# Mutating a minibinder against a Lokiarchaeota OB domain-containing protein

The starting design is a 91-residue helical minibinder that rests its first and fourth helices against an OB domain-containing protein from a Candidatus Lokiarchaeota archaeon. Every structure and binding effect described here comes from computation, and none has been measured.

Target sequence: MSREHAAQRIIQDIKSSDSRVQIIGFIKDLVDDDHIILKDKVNDIKIDIKKVDFPFQKDDLINVIGELNINMAGEKEIEAEIIQDKKNLNFDYYLKLYEIKKELNLV

Starting design: QKMSIKDLDEFLKIVIEFLENLVSKELTPESYEKFAKHLEEFADISEDAKIYVDLFKKLRRSGVVDADELDSMIEIVNKILGELKKLKEKQ

The site is a helical stretch near the target's C-terminus, together with the flanking loops. From helix 1, the binder's Leu12, Ile16, Leu19 and Val23 lie along the target's Leu104, Ile100, Leu97 and Tyr93. From helix 4, Leu70, Asp71 and Ile74 gather around the target's Tyr93, while Val77 meets Ile100 and Leu81 meets Glu103 and Leu104.

Polar contacts accompany this packing. The binder's Glu20, Glu26, Asp71 and Lys85 form salt bridges with the target's Lys101, Lys86, Lys96 and Glu103, respectively. Its Val23 shares a backbone hydrogen bond with the target's Asn90, and both Asp71 and the backbone of Ala67 hydrogen-bond to the target's Tyr93.

## S24A

What happens when S24A removes a hydroxyl from the end of the binder's helix 1?

Computed binding goes up, and this mutant becomes the best design so far. Serine and alanine both only graze the target's Asn88 and Leu89, so no new contact explains the gain. Alanine favors helices more than serine does, and it may steady this turn while taking up little room.

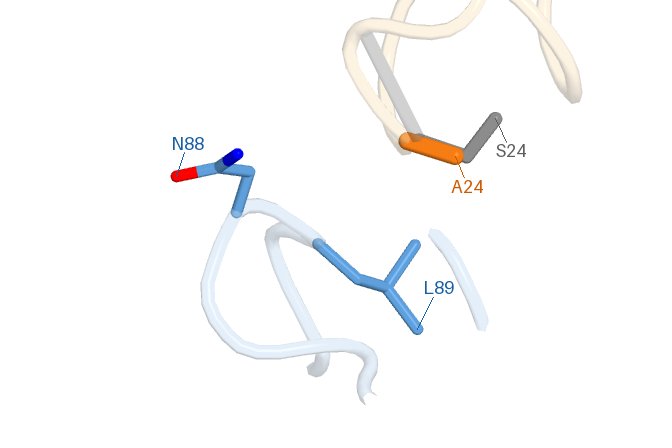
S24A beside the target's Asn88 and Leu89, with the old side chain in gray, the new one in orange and target residues in blue. In every panel, a dashed line is a polar contact in that particular model; the discussion ignores those that don't recur across predictions.

## E20F+K85R

How does the design respond to E20F in helix 1 together with K85R in helix 4?

The pair is expected to hurt badly, so neither mutation is kept. Phe20 spreads over the target's Tyr94, Leu97, Tyr98 and Lys101, but it cannot form glutamate's salt bridge with Lys101. The backbone bond from the binder's Val23 to the target's Asn90 also disappears, while Arg85 still pairs with the target's Glu103. The lost polar contacts may matter, but this mutant cannot separate the two mutations.

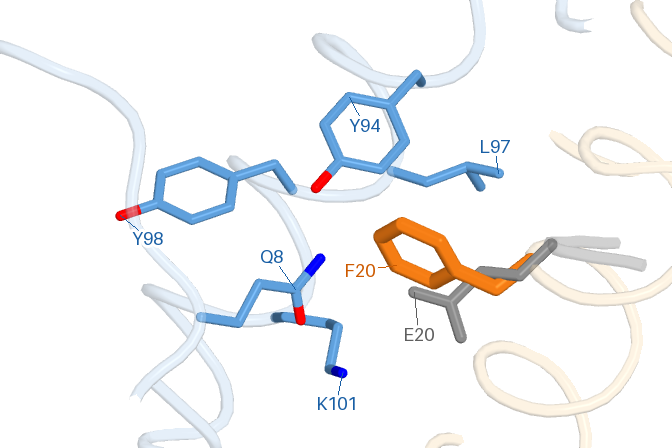
E20F with the target's Tyr94, Leu97, Tyr98 and Lys101.

## L19P+V23A

What do L19P and V23A, a turn apart in helix 1, do together?

They are predicted to be severely damaging and are dropped. The binder's Leu19 and Val23 normally cover the target's Leu97, with Val23 also reaching Tyr93 and Asn90. The mutant cannot be placed reliably on the target, so its contacts are unknown. Proline tends to disrupt helices and alanine offers less hydrophobic surface than valine, so either could contribute.

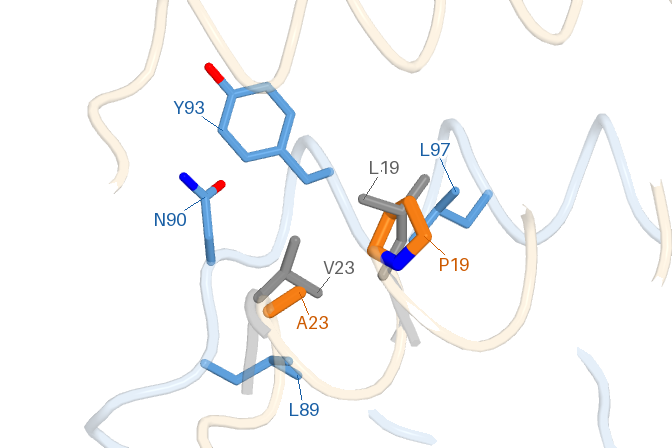
L19P+V23A near the target's Leu89, Asn90, Tyr93 and Leu97.

## A24F

What is the effect of A24F, which puts an aromatic ring at the end of helix 1?

Computed binding goes down, and alanine stays. Where Ala24 hardly meets the target, the ring lies against the target's Ile24, Leu89 and Tyr94. However, the binder's Val23 loses its backbone bond to Asn90, and its Lys25 leaves Asn88. The added bulk seems to hold the binder away from this target loop.

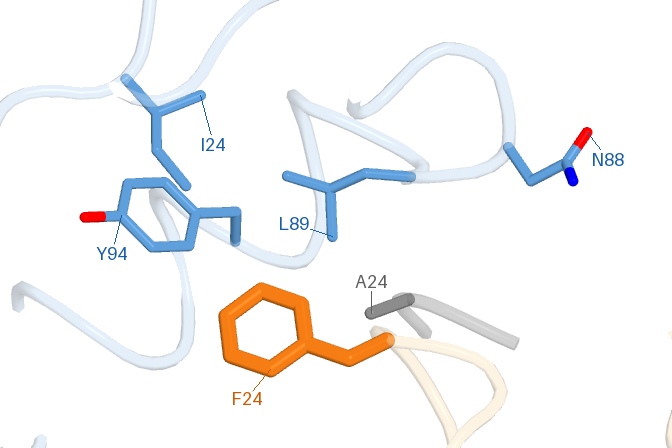
A24F with the target's Ile24, Asn88, Leu89 and Tyr94.

## L12I+D71N

How do L12I in helix 1 and D71N in helix 4 fare as a pair?

Predicted binding falls sharply, and both are discarded. Ile12 still touches the target's Leu104, and Asn71 keeps aspartate's packing and hydrogen bond with the target's Tyr93. What goes is the bond from the binder's Ala67 backbone to that tyrosine. One mutation moves a side-chain branch and the other removes a negative charge, but the contacts do little to explain so large a drop or to assign it.

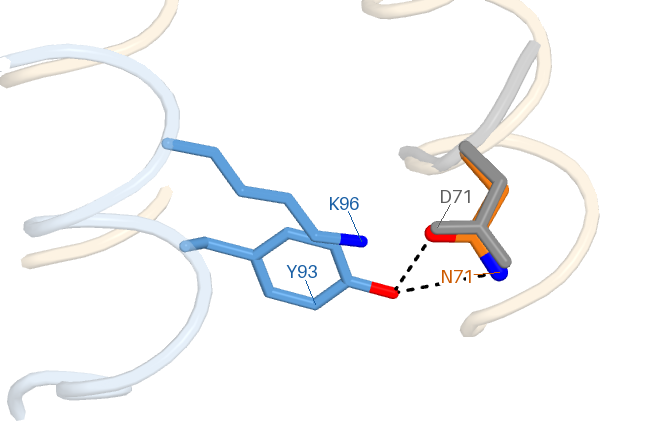
D71N next to the target's Tyr93 and Lys96.

## V23L

What follows when V23L lengthens a hydrophobic side chain in helix 1?

It is expected to hurt, so valine remains. Leucine still meets the target's Tyr93 and Leu97, but the backbone bond to Asn90 is gone. In the binder's next loop, Lys25 loses the target's Asn88 and Glu26 loses its salt bridge to Lys86. Valine's compact shape probably lets this whole segment settle closer.

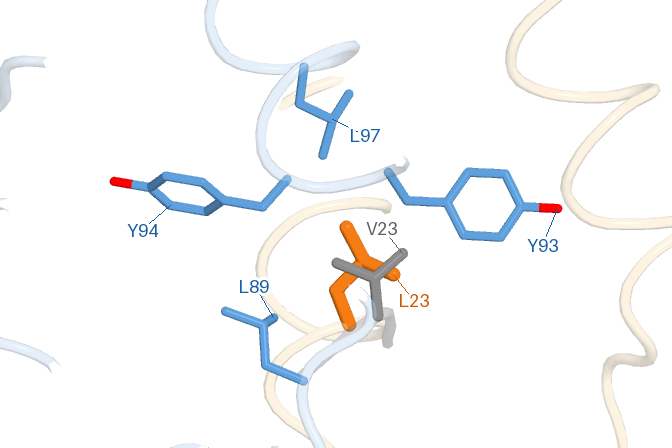
V23L among the target's Leu89, Tyr93, Tyr94 and Leu97.

## E20R

What does reversing a charge in helix 1 with E20R do?

Computed binding drops steeply, and the mutation is set aside. The binder's Glu20 pairs with the target's Lys101, whereas arginine would bring one positive charge up to another. Repulsion is a plausible cause, though the modelled complex is too uncertain to show where Arg20 sits.

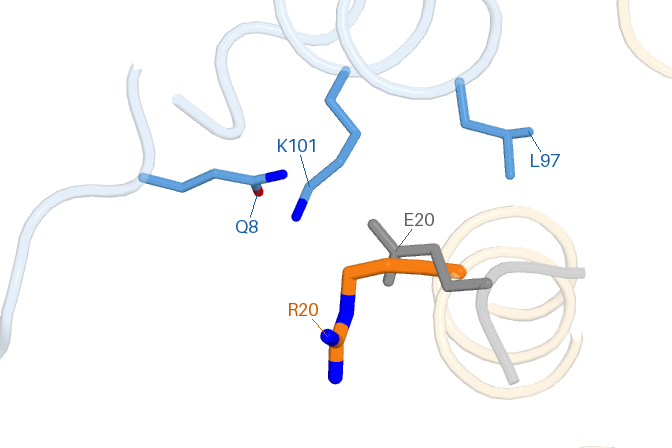
E20R with the target's Gln8, Leu97 and Lys101.

## D71I

How does the design take D71I, a change from acidic to hydrophobic in helix 4?

The mutation is predicted to be damaging, and aspartate is retained. Isoleucine still lies against the target's Tyr93 but cannot hydrogen-bond to it, and the binder's Ala67 loses its bond to that residue too. A new contact between the binder's Asn78 and the target's Ile100 apparently does not compensate. Tyr93 seems to need polar partners as well as hydrophobic cover.

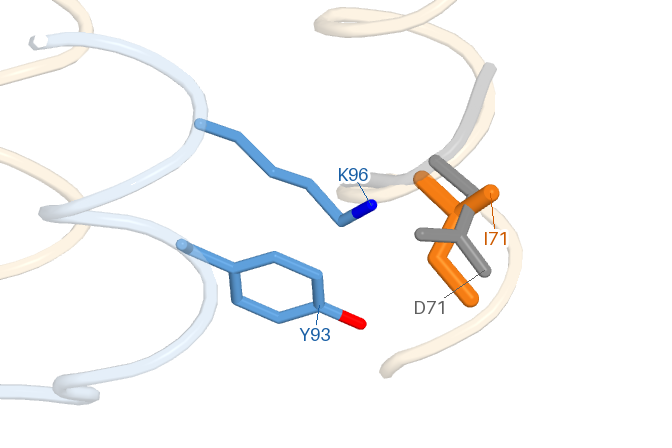
D71I next to the target's Tyr93 and Lys96.

## L70D

What if L70D places an acid at the neighboring position in helix 4?

This is expected to hurt a great deal, and it is not kept. The binder's Leu70 rests against the target's Tyr93, while Asp70 makes no lasting contact with the target. The interface shifts: the binder's Glu20 and Val23 pick up Leu97 and Tyr94, but its Lys13 loses Leu106, Ile16 loses Ile100, and Ala67 loses its bond to Tyr93. A short, charged side chain likely cannot supply the packing that keeps the helices seated.

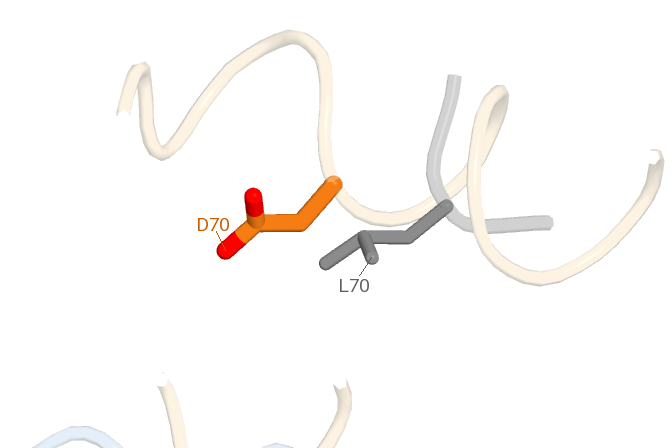
L70D, with the old binder laid onto the new pose and no target residue close enough to be drawn.

## E20F

What does E20F do on its own?

Computed binding goes down, so glutamate stays. Phe20 again covers the target's Tyr94, Leu97, Tyr98 and Lys101, at the cost of the Lys101 salt bridge and the binder's Val23 bond to Asn90. The binder's Ile16 also moves from Lys101 toward Leu97. Taken with E20R, this suggests that the position favors a negative charge over extra surface. The loss is smaller than with E20F+K85R, hinting that K85R adds a cost in that pair.

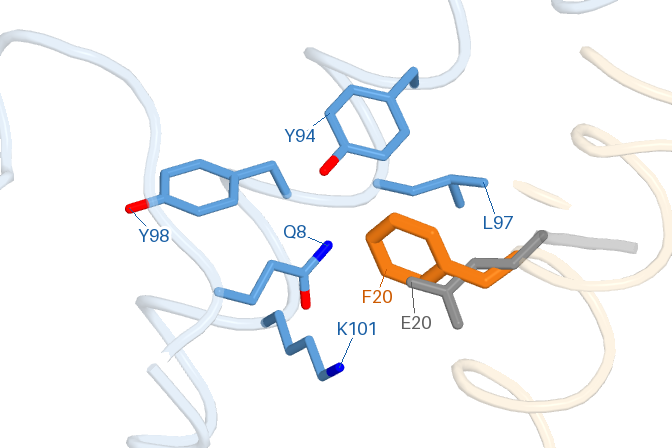
E20F with the target's Gln8, Tyr94, Leu97, Tyr98 and Lys101.

## I80G

What comes of I80G, which strips a side chain from helix 4?

It is predicted to be tolerated, with binding about unchanged, and the best design so far keeps its isoleucine. Neither residue makes a persistent contact with the target, which may explain the indifference. Glycine generally weakens helices, but no clear penalty appears here.

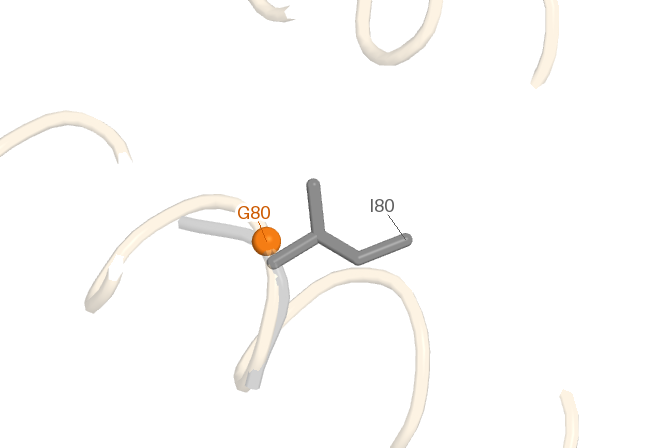
I80G in close-up, with no target residue lying close enough to be drawn.

## L12R

How does L12R, a positive charge early in helix 1, affect the design?

Predicted binding falls a long way, and leucine is kept. Arginine still reaches the target's Leu104, but the binder's Lys13 loses Leu106, Ile16 loses Ile100, and Glu20 no longer lies against Lys101. Glu20 and Val23 gain contacts with the target's Leu97 and Tyr94, much as with L70D. A long, charged side chain probably suits this hydrophobic spot poorly and displaces the helix.

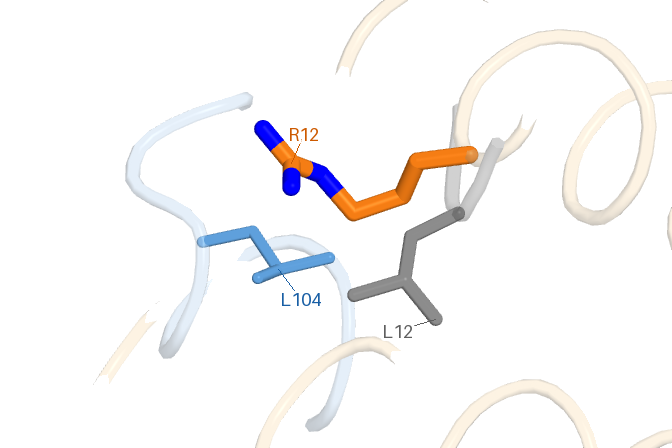
L12R beside the target's Leu104.

## L81W

What happens when L81W enlarges a hydrophobic residue late in helix 4?

The change is predicted to be strongly damaging and is left out. Tryptophan touches the same target residues as leucine, Glu103 and Leu104, but the binder's Lys85 loses its salt bridge to Glu103. The large ring may force that pair apart without reaching any new partner itself.

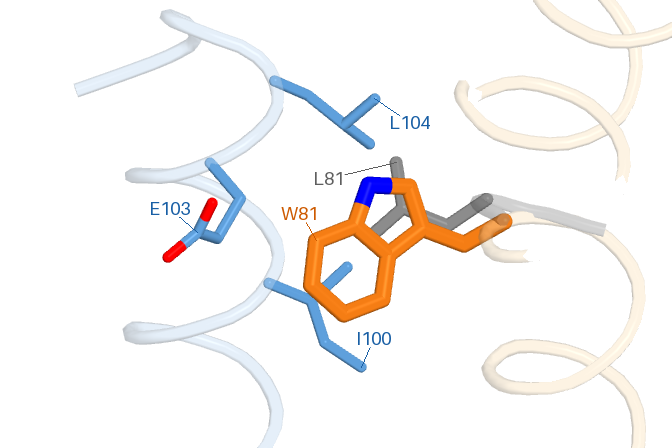
L81W with the target's Ile100, Glu103 and Leu104.

## N21K+I76V

What about N21K in helix 1 combined with I76V in helix 4?

Together they are expected to help, and they join S24A in the best design so far. Neither position holds a stable contact with the target before or after, so the contacts do not explain the gain. Lysine's greater preference for helices or altered packing within the binder could contribute, but neither mutation is tested alone.

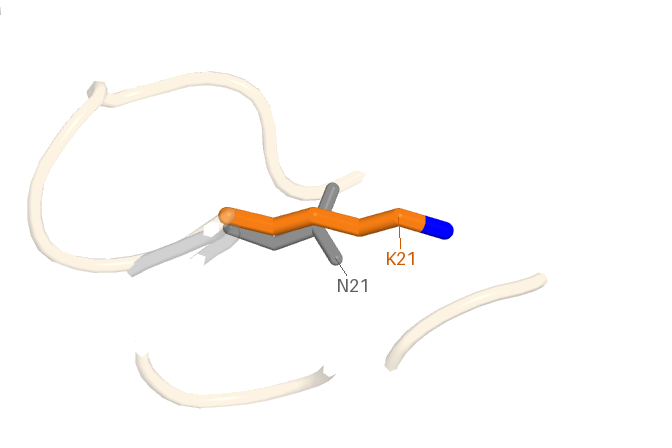
N21K, with no target residue near enough to be drawn.

## E26S

What does E26S do in the loop after helix 1?

Computed binding goes down, and glutamate is retained. The binder's Glu26 forms a salt bridge with the target's Lys86, while the short, neutral serine has no regular partner on the target. The binder's Val23 gains packing against Asn90, but this seems a poor exchange for the charge pair.

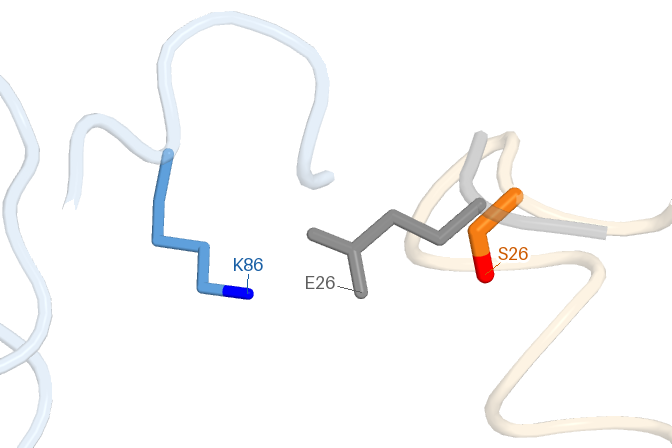
E26S near the target's Lys86.

## A24Q

How does A24Q, a longer polar side chain at the end of helix 1, turn out?

It is expected to hurt severely, so alanine remains. Alanine brushes the target's Asn88 and Leu89, and glutamine only skims Lys86, Leu89 and Tyr94. As with A24F, the binder's Val23 loses its backbone bond to Asn90. Both larger residues seem to crowd the loop, and glutamine may fare worse because it offers little packing in return.

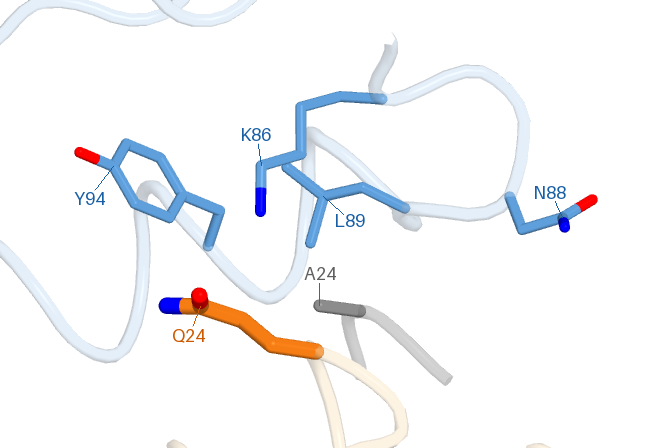
A24Q with the target's Lys86, Asn88, Leu89 and Tyr94.

## The resulting design

The best design overall carries N21K+S24A+I76V: QKMSIKDLDEFLKIVIEFLEKLVAKELTPESYEKFAKHLEEFADISEDAKIYVDLFKKLRRSGVVDADELDSMIEVVNKILGELKKLKEKQ

Its predicted binding is far better than that of the start, and its interface is modelled with confidence. The starting contacts largely persist. The binder's Glu20 and Ile74 now also touch the target's Leu97, while the salt bridge from Asp71 to the target's Lys96 is absent.

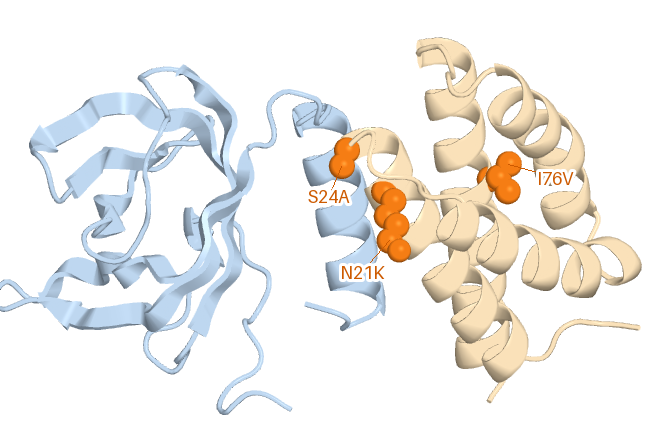
The final complex, with the target in pale blue, the binder in pale orange and the side chains that differ from the start as orange spheres.

## What this target wants from a binder

The predictions favor aliphatic side chains along the target's Tyr93, Leu97, Ile100 and Leu104. In the binder these are Leu12, Ile16, Leu19, Val23, Leu70, Ile74, Val77 and Leu81, although Ile16, Ile74 and Val77 are never varied. Charges at 12 and 70 and extra bulk at 23 and 81 are disfavored, and proline within helix 1 is suspect.

Around this strip, the predictions favor acids at binder positions 20 and 26, facing the target's Lys101 and Lys86, and they retain Lys85 opposite its Glu103. Aspartate is preferred at 71, where it joins the Ala67 backbone in hydrogen-bonding to the target's Tyr93.

Binder position 24 does best with a small residue, alanine among those tried, probably because it leaves room for the backbone bond from Val23 to the target's Asn90. Positions without direct contact are worth exploring, but the predictions advise against larger side chains that gain surface at the expense of existing hydrogen bonds and salt bridges.